# Editing a minibinder against a thioredoxin domain-containing protein

The target is a thioredoxin domain-containing protein from Pirellulaceae, possibly a single domain of it.

Target sequence: MTGLAAGILLQMALLTTSAQPYDQALTSAKADGQPLLVLIGADWCPGCRTMKHSVLAGMEQGGRLKDVNYAVIDADRDAALARQMMRGNSIPQVIVFSKTADGWHREQVTGAVSEGHVQGMLARATAAAKKSTEPAAQPATEVASKTDSQ

Starting binder, 94 residues: DPEAEEFALEIAATQSFLTQLEATAPLLEEIKEEDPELYEELKDYRRRLREESRRLFEIYNNGGDPEEFRRRLAEFQRLRAEYERKLEEWARQQ

Predicted complex (target, then binder):
Amino acid sequence: MTGLAAGILLQMALLTTSAQPYDQALTSAKADGQPLLVLIGADWCPGCRTMKHSVLAGMEQGGRLKDVNYAVIDADRDAALARQMMRGNSIPQVIVFSKTADGWHREQVTGAVSEGHVQGMLARATAAAKKSTEPAAQPATEVASKTDSQ
Amino acid sequence: DPEAEEFALEIAATQSFLTQLEATAPLLEEIKEEDPELYEELKDYRRRLREESRRLFEIYNNGGDPEEFRRRLAEFQRLRAEYERKLEEWARQQ
């Protein structure tokens, strides 16, 4: 209990902000089909603190992230990972992914953005994911109109 | 390209996992004292995971065969799951 409990307790303490390491958040997103929200930032960065501690924290308090897998990448502590995920050199960056039938939906923005902007990104990601879970009947070779072959 | 995007996400996850692997190295020292046999198993898993991740990075960076990438990714993910399961099992007994 102590080793796993210590690891779990550490993870639970870190989850006071809901954030997970990126690999765990991706695993969860693949399993539950919910969007994956990634914040890339650093502690010294004012816009990054605004995103983490005001915008996203406010969304979390409002229950708007409970169906979202959320990860924070520290550009200093995880420089290699940050380089792989960033577009350009400026932080913060916000990325939203969702699993689709043929791949992954991805939308990315550089700079601090409003809660409304993040909500829009999440809504589009959710819509993309729903399209991938639609029954075969709709995308089937014979969407009713297509079976007309006429 | 949807396939390229999928591979990019998985390569980033592989990098993220390797970072976590290095961060948990001190835990292995605790395990060594309490369960030397498990310690040797976990060491072997970690070596194999590093080797498989290098092969994934190589295929990805060189634009290699997507089918080979998927095959090796599945092997990496299976190996990772086995490693994590053993670590969880030990933790539950503590």

The target's site includes helical residues such as Y22, D23, L26, K30, L81 and Q84, strand residues F97, W104 and R106, and nearby loops. The binder meets it mainly with helix 1.

All structures and outcomes here are computed predictions, untested by experiment. Edited residues always belong to the binder. Each variant is built on and compared with the parent, the best design so far.

## E5W + R80N

Problem: E5 (helix 1) forms a salt bridge with target R106, and R80 (helix 3) with target D23. After E5W + R80N, is the binder predicted to attach better?

Solution: No, far less well, and no reliable pose emerges. Both replacements are neutral, so losing either charge pair may contribute.

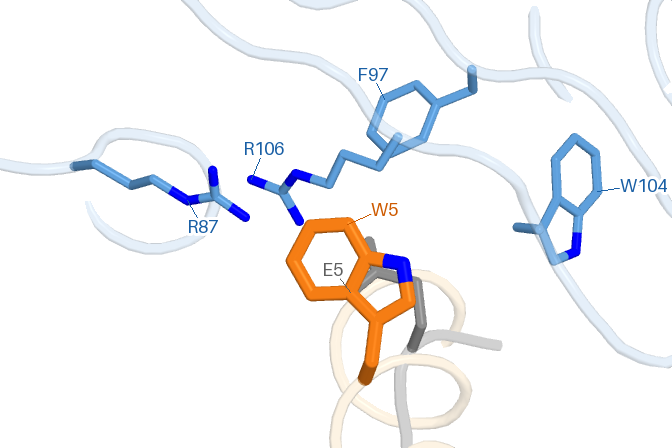
E5W is overlaid on the parent's pose near target F97, W104 and R106, with the old side chain gray, the new orange and target residues blue. These views use one predicted model apiece and draw its polar contacts as dashes; the description keeps to bonds found in a majority of the models.

## E10G

Problem: E10 (helix 1) pairs with target K30. In which direction does E10G shift predicted affinity?

Solution: Sharply downward, leaving the pose uncertain. Glycine removes the salt bridge and may also loosen the helix.

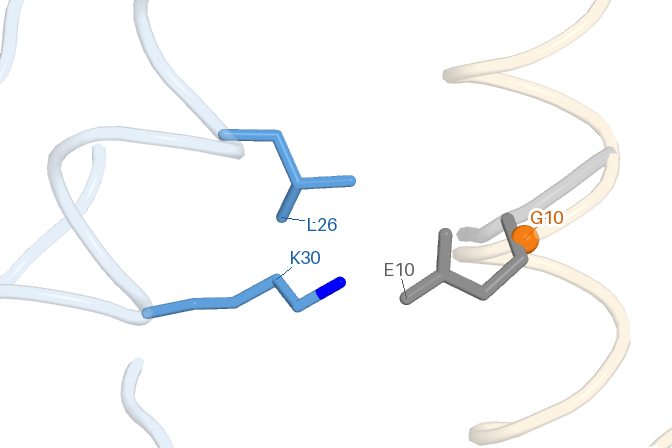
E10G is overlaid on the parent's pose near target L26 and K30.

## E10F + A12M + Q15M

Problem: In helix 1, E10 pairs with target K30, A12 touches target Y22 and M85, and Q15 touches target A80 and L81. Is E10F + A12M + Q15M a predicted downgrade?

Solution: Yes, a large one, without a dependable pose. Losing E10's charge again could suffice, so the methionines cannot be judged.

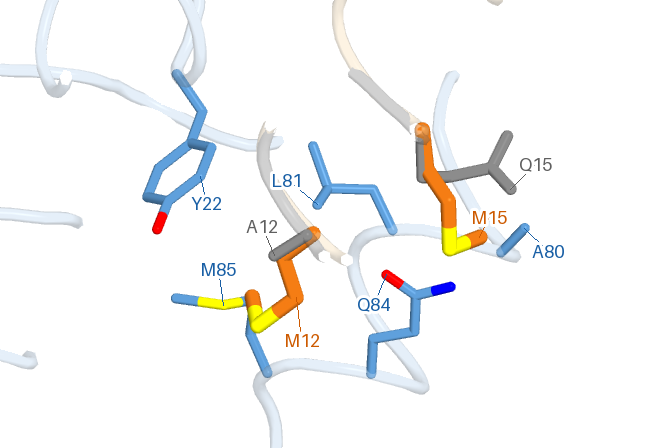
A12M and Q15M are overlaid on the parent's pose near target Y22, A80, L81 and M85.

## Q15L

Problem: Q15 rests against target A80 and L81. Is Q15L expected to reinforce the interaction?

Solution: Yes, greatly, and this variant becomes the parent. Leucine touches the same residues, and probably suits their nonpolar surface better than a polar amide does.

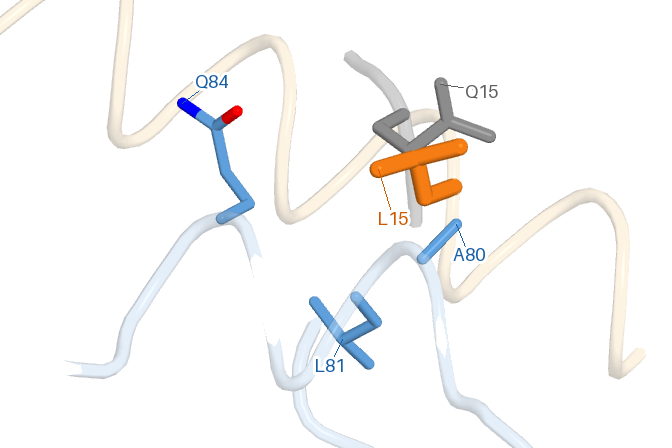
Q15L is shown with target A80, L81 and Q84.

## Y60S + E84F

Problem: Y60 (helix 2) hydrogen-bonds to target Q84, while binder E84 (helix 3) has no lasting target contact. Does Y60S + E84F improve predicted attachment?

Solution: No, it weakens it. Neither new residue engages the target, and binder F17 loses target D23, though binder P2 gains target D102. The missing tyrosine hydrogen bond may matter.

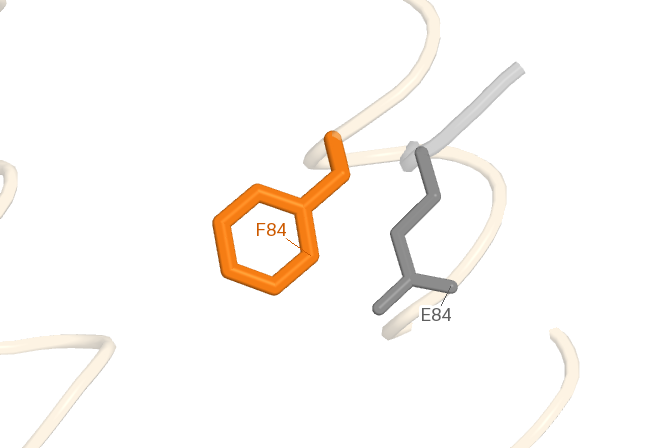
E84F is shown with no target residue close enough to draw.

## E5M + F7M + A12G

Problem: In helix 1, E5 pairs with target R106, F7 makes no regular target contact, and A12 touches target Y22 and M85. Which way does E5M + F7M + A12G move predicted affinity?

Solution: Upward, giving a new parent. M5 lies against target W104 and R106, M7 stays unengaged, and G12 only grazes the target. Binder Q20 gains a hydrogen bond to target D23, while binder S16, F17 and T19 lose some contacts. Nonpolar packing may compensate for the salt bridge, but no edit can be credited alone.

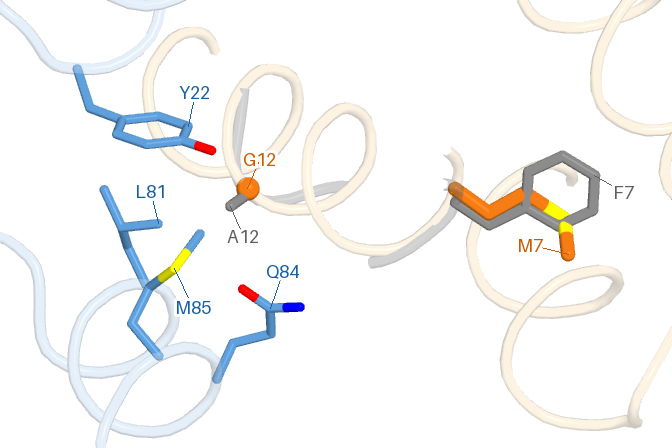
A12G and F7M are shown with target Y22, L81, Q84 and M85.

## Q20V

Problem: Q20 (helix 1) touches target P21 and hydrogen-bonds to target D23. Should Q20V count as a predicted downgrade?

Solution: Yes, and the parent stays. Valine only brushes D23, probably because it lacks glutamine's reach and hydrogen-bonding amide.

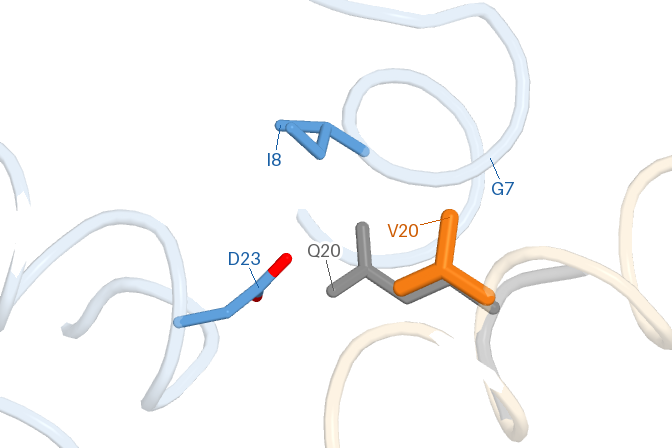
Q20V is shown in the new pose, with the parent overlaid, near target G7, I8 and D23.

## E10Q + G12A + S16Q

Problem: E10 pairs with target K30, and G12 grazes target Y22, L81, Q84 and M85. S16 (helix 1) touches target Y22 and hydrogen-bonds to target D23's side chain and backbone. Is E10Q + G12A + S16Q likely to reinforce the modelled interaction?

Solution: No, it severely undermines it, and the pose is unresolved. Lost charge at 10 or crowding at 16 seems a likelier cause than A12, which earlier parents accommodate.

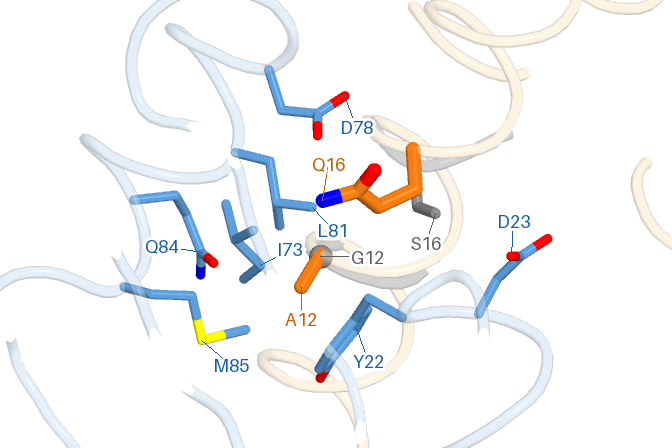
S16Q and G12A are overlaid on the parent's pose near target Y22, D23, L81 and M85.

## Q93S

Problem: Q93 (helix 3) has no persistent target contact. Is the binder predicted to attach better after Q93S?

Solution: No, about as before, so the parent stays. S93 is equally unengaged. New contacts of binder E6 with target K99 and binder W90 with target A5 bring no evident benefit.

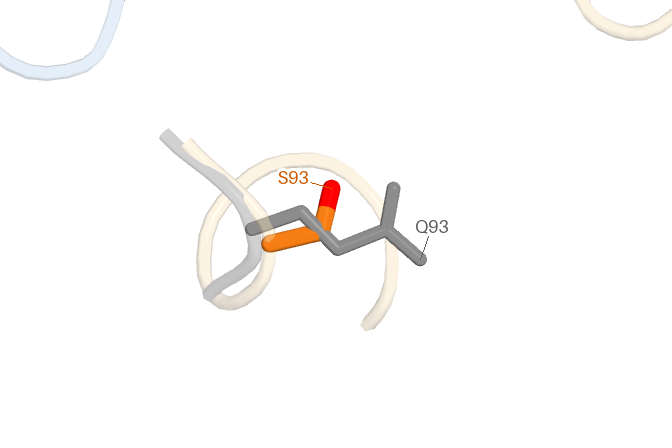
Q93S is shown in the new pose, with the parent overlaid and no target residue close enough to draw.

## M5W + S16Y + Q20W

Problem: M5 touches target W104 and R106, while S16 and Q20 hydrogen-bond to target D23. Predict how M5W + S16Y + Q20W shifts affinity.

Solution: Predicted affinity drops steeply, and the pose moves. W5 meets target F97 and R106, Y16 meets target P21, Y22, D23 and L81, and W20 disengages. The rings apparently cannot make up for the lost hydrogen bonds.

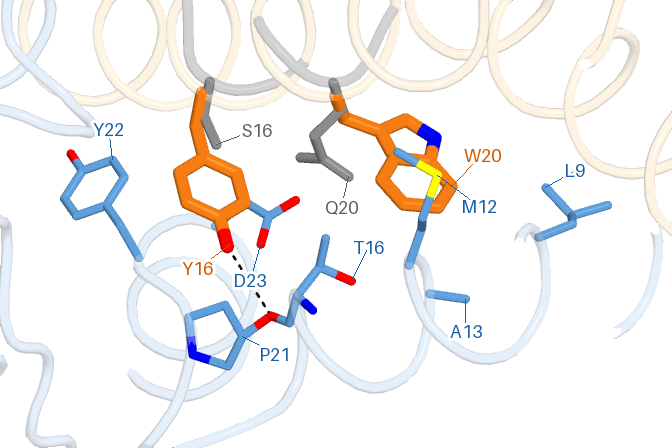
S16Y and Q20W are shown in the new pose, with the parent overlaid, near target P21, Y22 and D23.

## G12L + T19S + Q20Y

Problem: G12 skims the target around Y22 and M85. In helix 1, T19 hydrogen-bonds to target D78 and Q20 to target D23. Is G12L + T19S + Q20Y an expected downgrade?

Solution: Yes, a severe one, with no trustworthy pose. Leucine may crowd position 12, and tyrosine may forfeit the D23 bond. Serine retains a hydroxyl, making it less suspect.

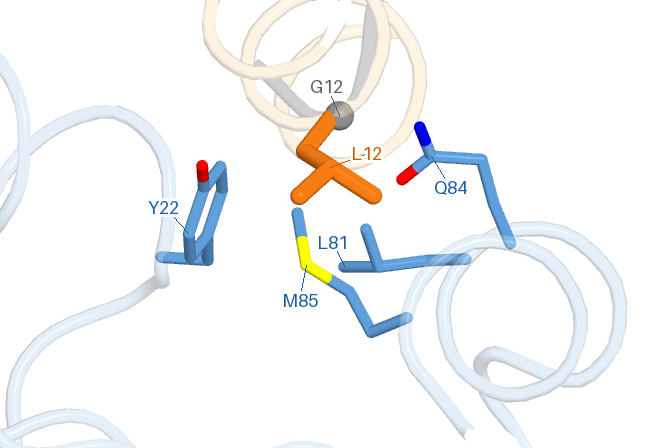
G12L is overlaid on the parent's pose near target Y22, L81, Q84 and M85.

## E6K + Y60F

Problem: E6 (helix 1) lightly contacts target K99 and W104, and Y60 grazes target Q84. Is E6K + Y60F predicted to reinforce the interaction?

Solution: No, it greatly undermines it, leaving the placement uncertain. Such faint contacts explain little, though target K30 and K99 might repel the new lysine.

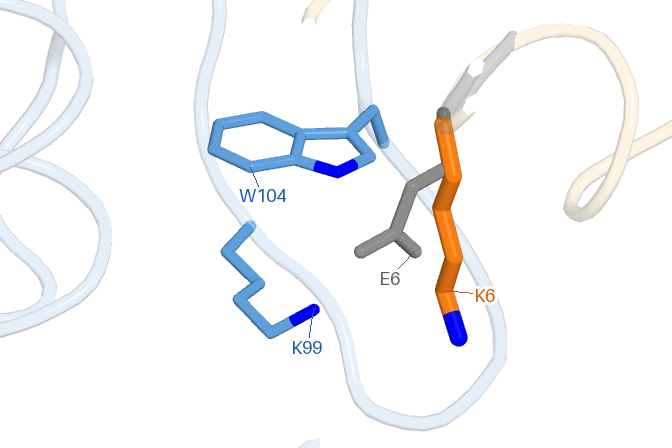
E6K is overlaid on the parent's pose near target K99 and W104.

## L9V

Problem: L9 (helix 1) nestles against target L26, F97 and W104, with a backbone hydrogen bond to target Y22. Does L9V improve predicted attachment?

Solution: No, it is far weaker, with no reliable pose. Valine is probably too short to fill this hydrophobic pocket, and it favors helices less.

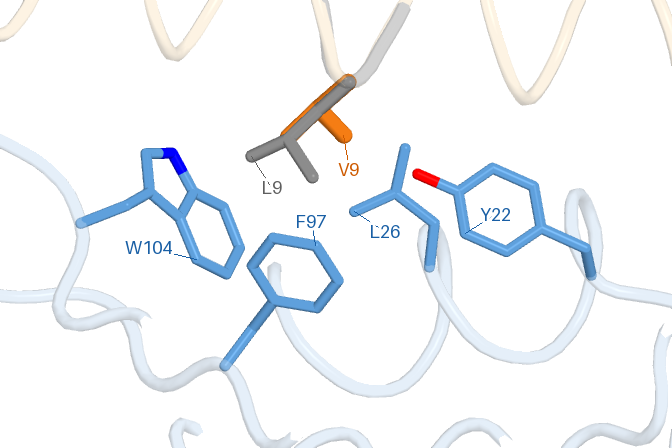
L9V is overlaid on the parent's pose near target Y22, L26, F97 and W104.

## A8D + A13E + F17Y

Problem: In helix 1, A8's backbone hydrogen-bonds to target Q84, A13 sits against target D23, and F17 brushes D23. Where does A8D + A13E + F17Y take predicted affinity?

Solution: Far downward. D8 and Y17 keep the old contacts, and E13 adds target L26, T27 and a salt bridge with target K30. However, the pose shifts and binder Q20 loses its D23 hydrogen bond. A larger, acidic residue beside D23 may displace the helix.

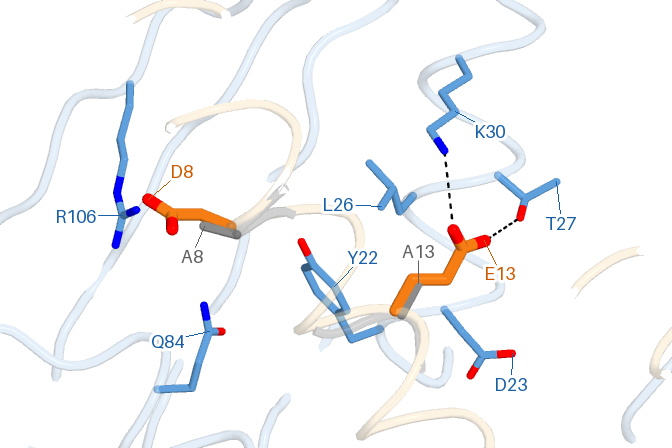
A13E and A8D are shown in the new pose, with the parent overlaid, near target D23, T27, K30 and Q84.

## A13P + R80Q

Problem: A13 touches target D23, and R80 forms a salt bridge with it. Would A13P + R80Q be a predicted downgrade?

Solution: Yes, a major one, and the pose is unresolved. Proline may kink helix 1, while glutamine cannot supply the charge.

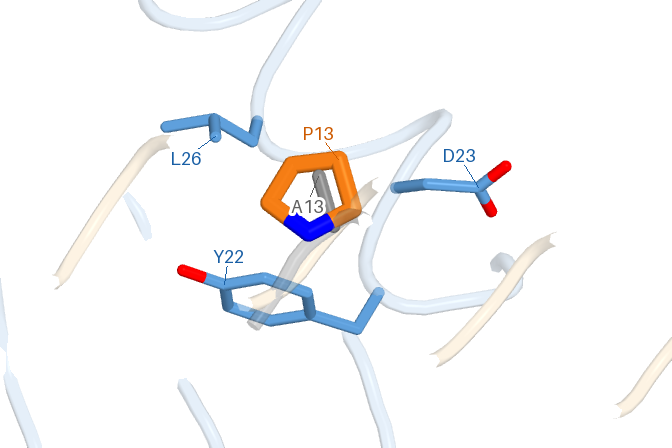
A13P is overlaid on the parent's pose near target Y22, D23 and L26.

## T19S + R80K

Problem: T19 hydrogen-bonds to target D78, and R80 pairs with target D23. Is T19S + R80K expected to reinforce the interaction?

Solution: Yes, and this variant becomes the parent. S19 and K80 preserve both interactions, the pose shifts, and binder E6 gains a salt bridge with target K30. That added pairing may explain the gain, but neither edit is tested alone.

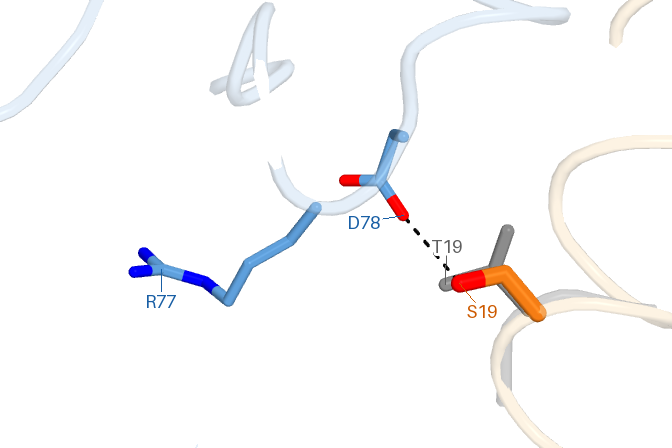
T19S is shown in the new pose, with the previous parent overlaid, near target R77 and D78.

## L9A + L15I + E34F

Problem: In helix 1, L9 contacts target Y22, L26, F97 and W104, L15 contacts target A80, L81 and Q84, and E34 has no stable target contact. Is attachment predicted to improve with L9A + L15I + E34F?

Solution: No, it falls sharply, without a dependable pose. As with L9V, an underfilled pocket is plausible, though the other edits may contribute.

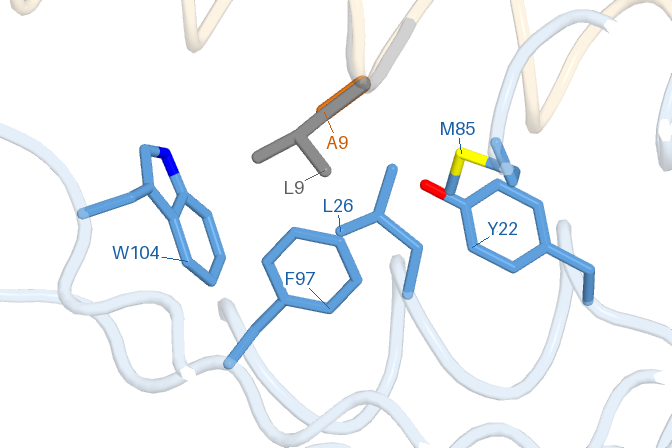
L9A is overlaid on the parent's pose near target Y22, L26, F97 and W104.

## What this target wants

The best design carries E5M + F7M + A12G + Q15L + T19S + R80K. Its modelled interface is confident, and its predicted binding far exceeds the starting design's.

Final sequence: DPEAMEMALEIGATLSFLSQLEATAPLLEEIKEEDPELYEELKDYRRRLREESRRLFEIYNNGGDPEEFRRRLAEFQRLKAEYERKLEEWARQQ

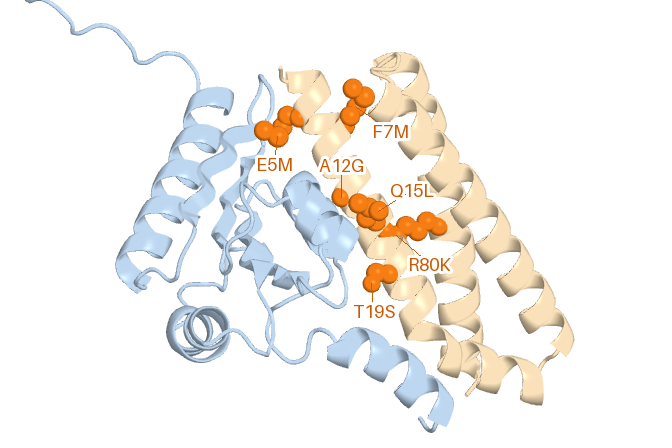
The final complex shows the target in pale blue, the binder in pale orange, and side chains that differ from the start as orange spheres.

The predictions favor an intact helix 1 with leucine at 9, against target L26, F97 and W104, and at 15, against target A80 and L81. They favor glutamate at 10 for target K30 and glutamine at 20 for target D23. Single edits support each of these choices.

Combined edits more tentatively favor methionine at 5, an acid at 6, small residues at 12 and 13, serine at 16, a hydroxyl at 19 for target D78, and a positive charge at 80 for target D23. The predictions argue against shortening L9, neutralizing E10, or placing proline or bulky side chains where helix 1 runs close to target Y22 and D23.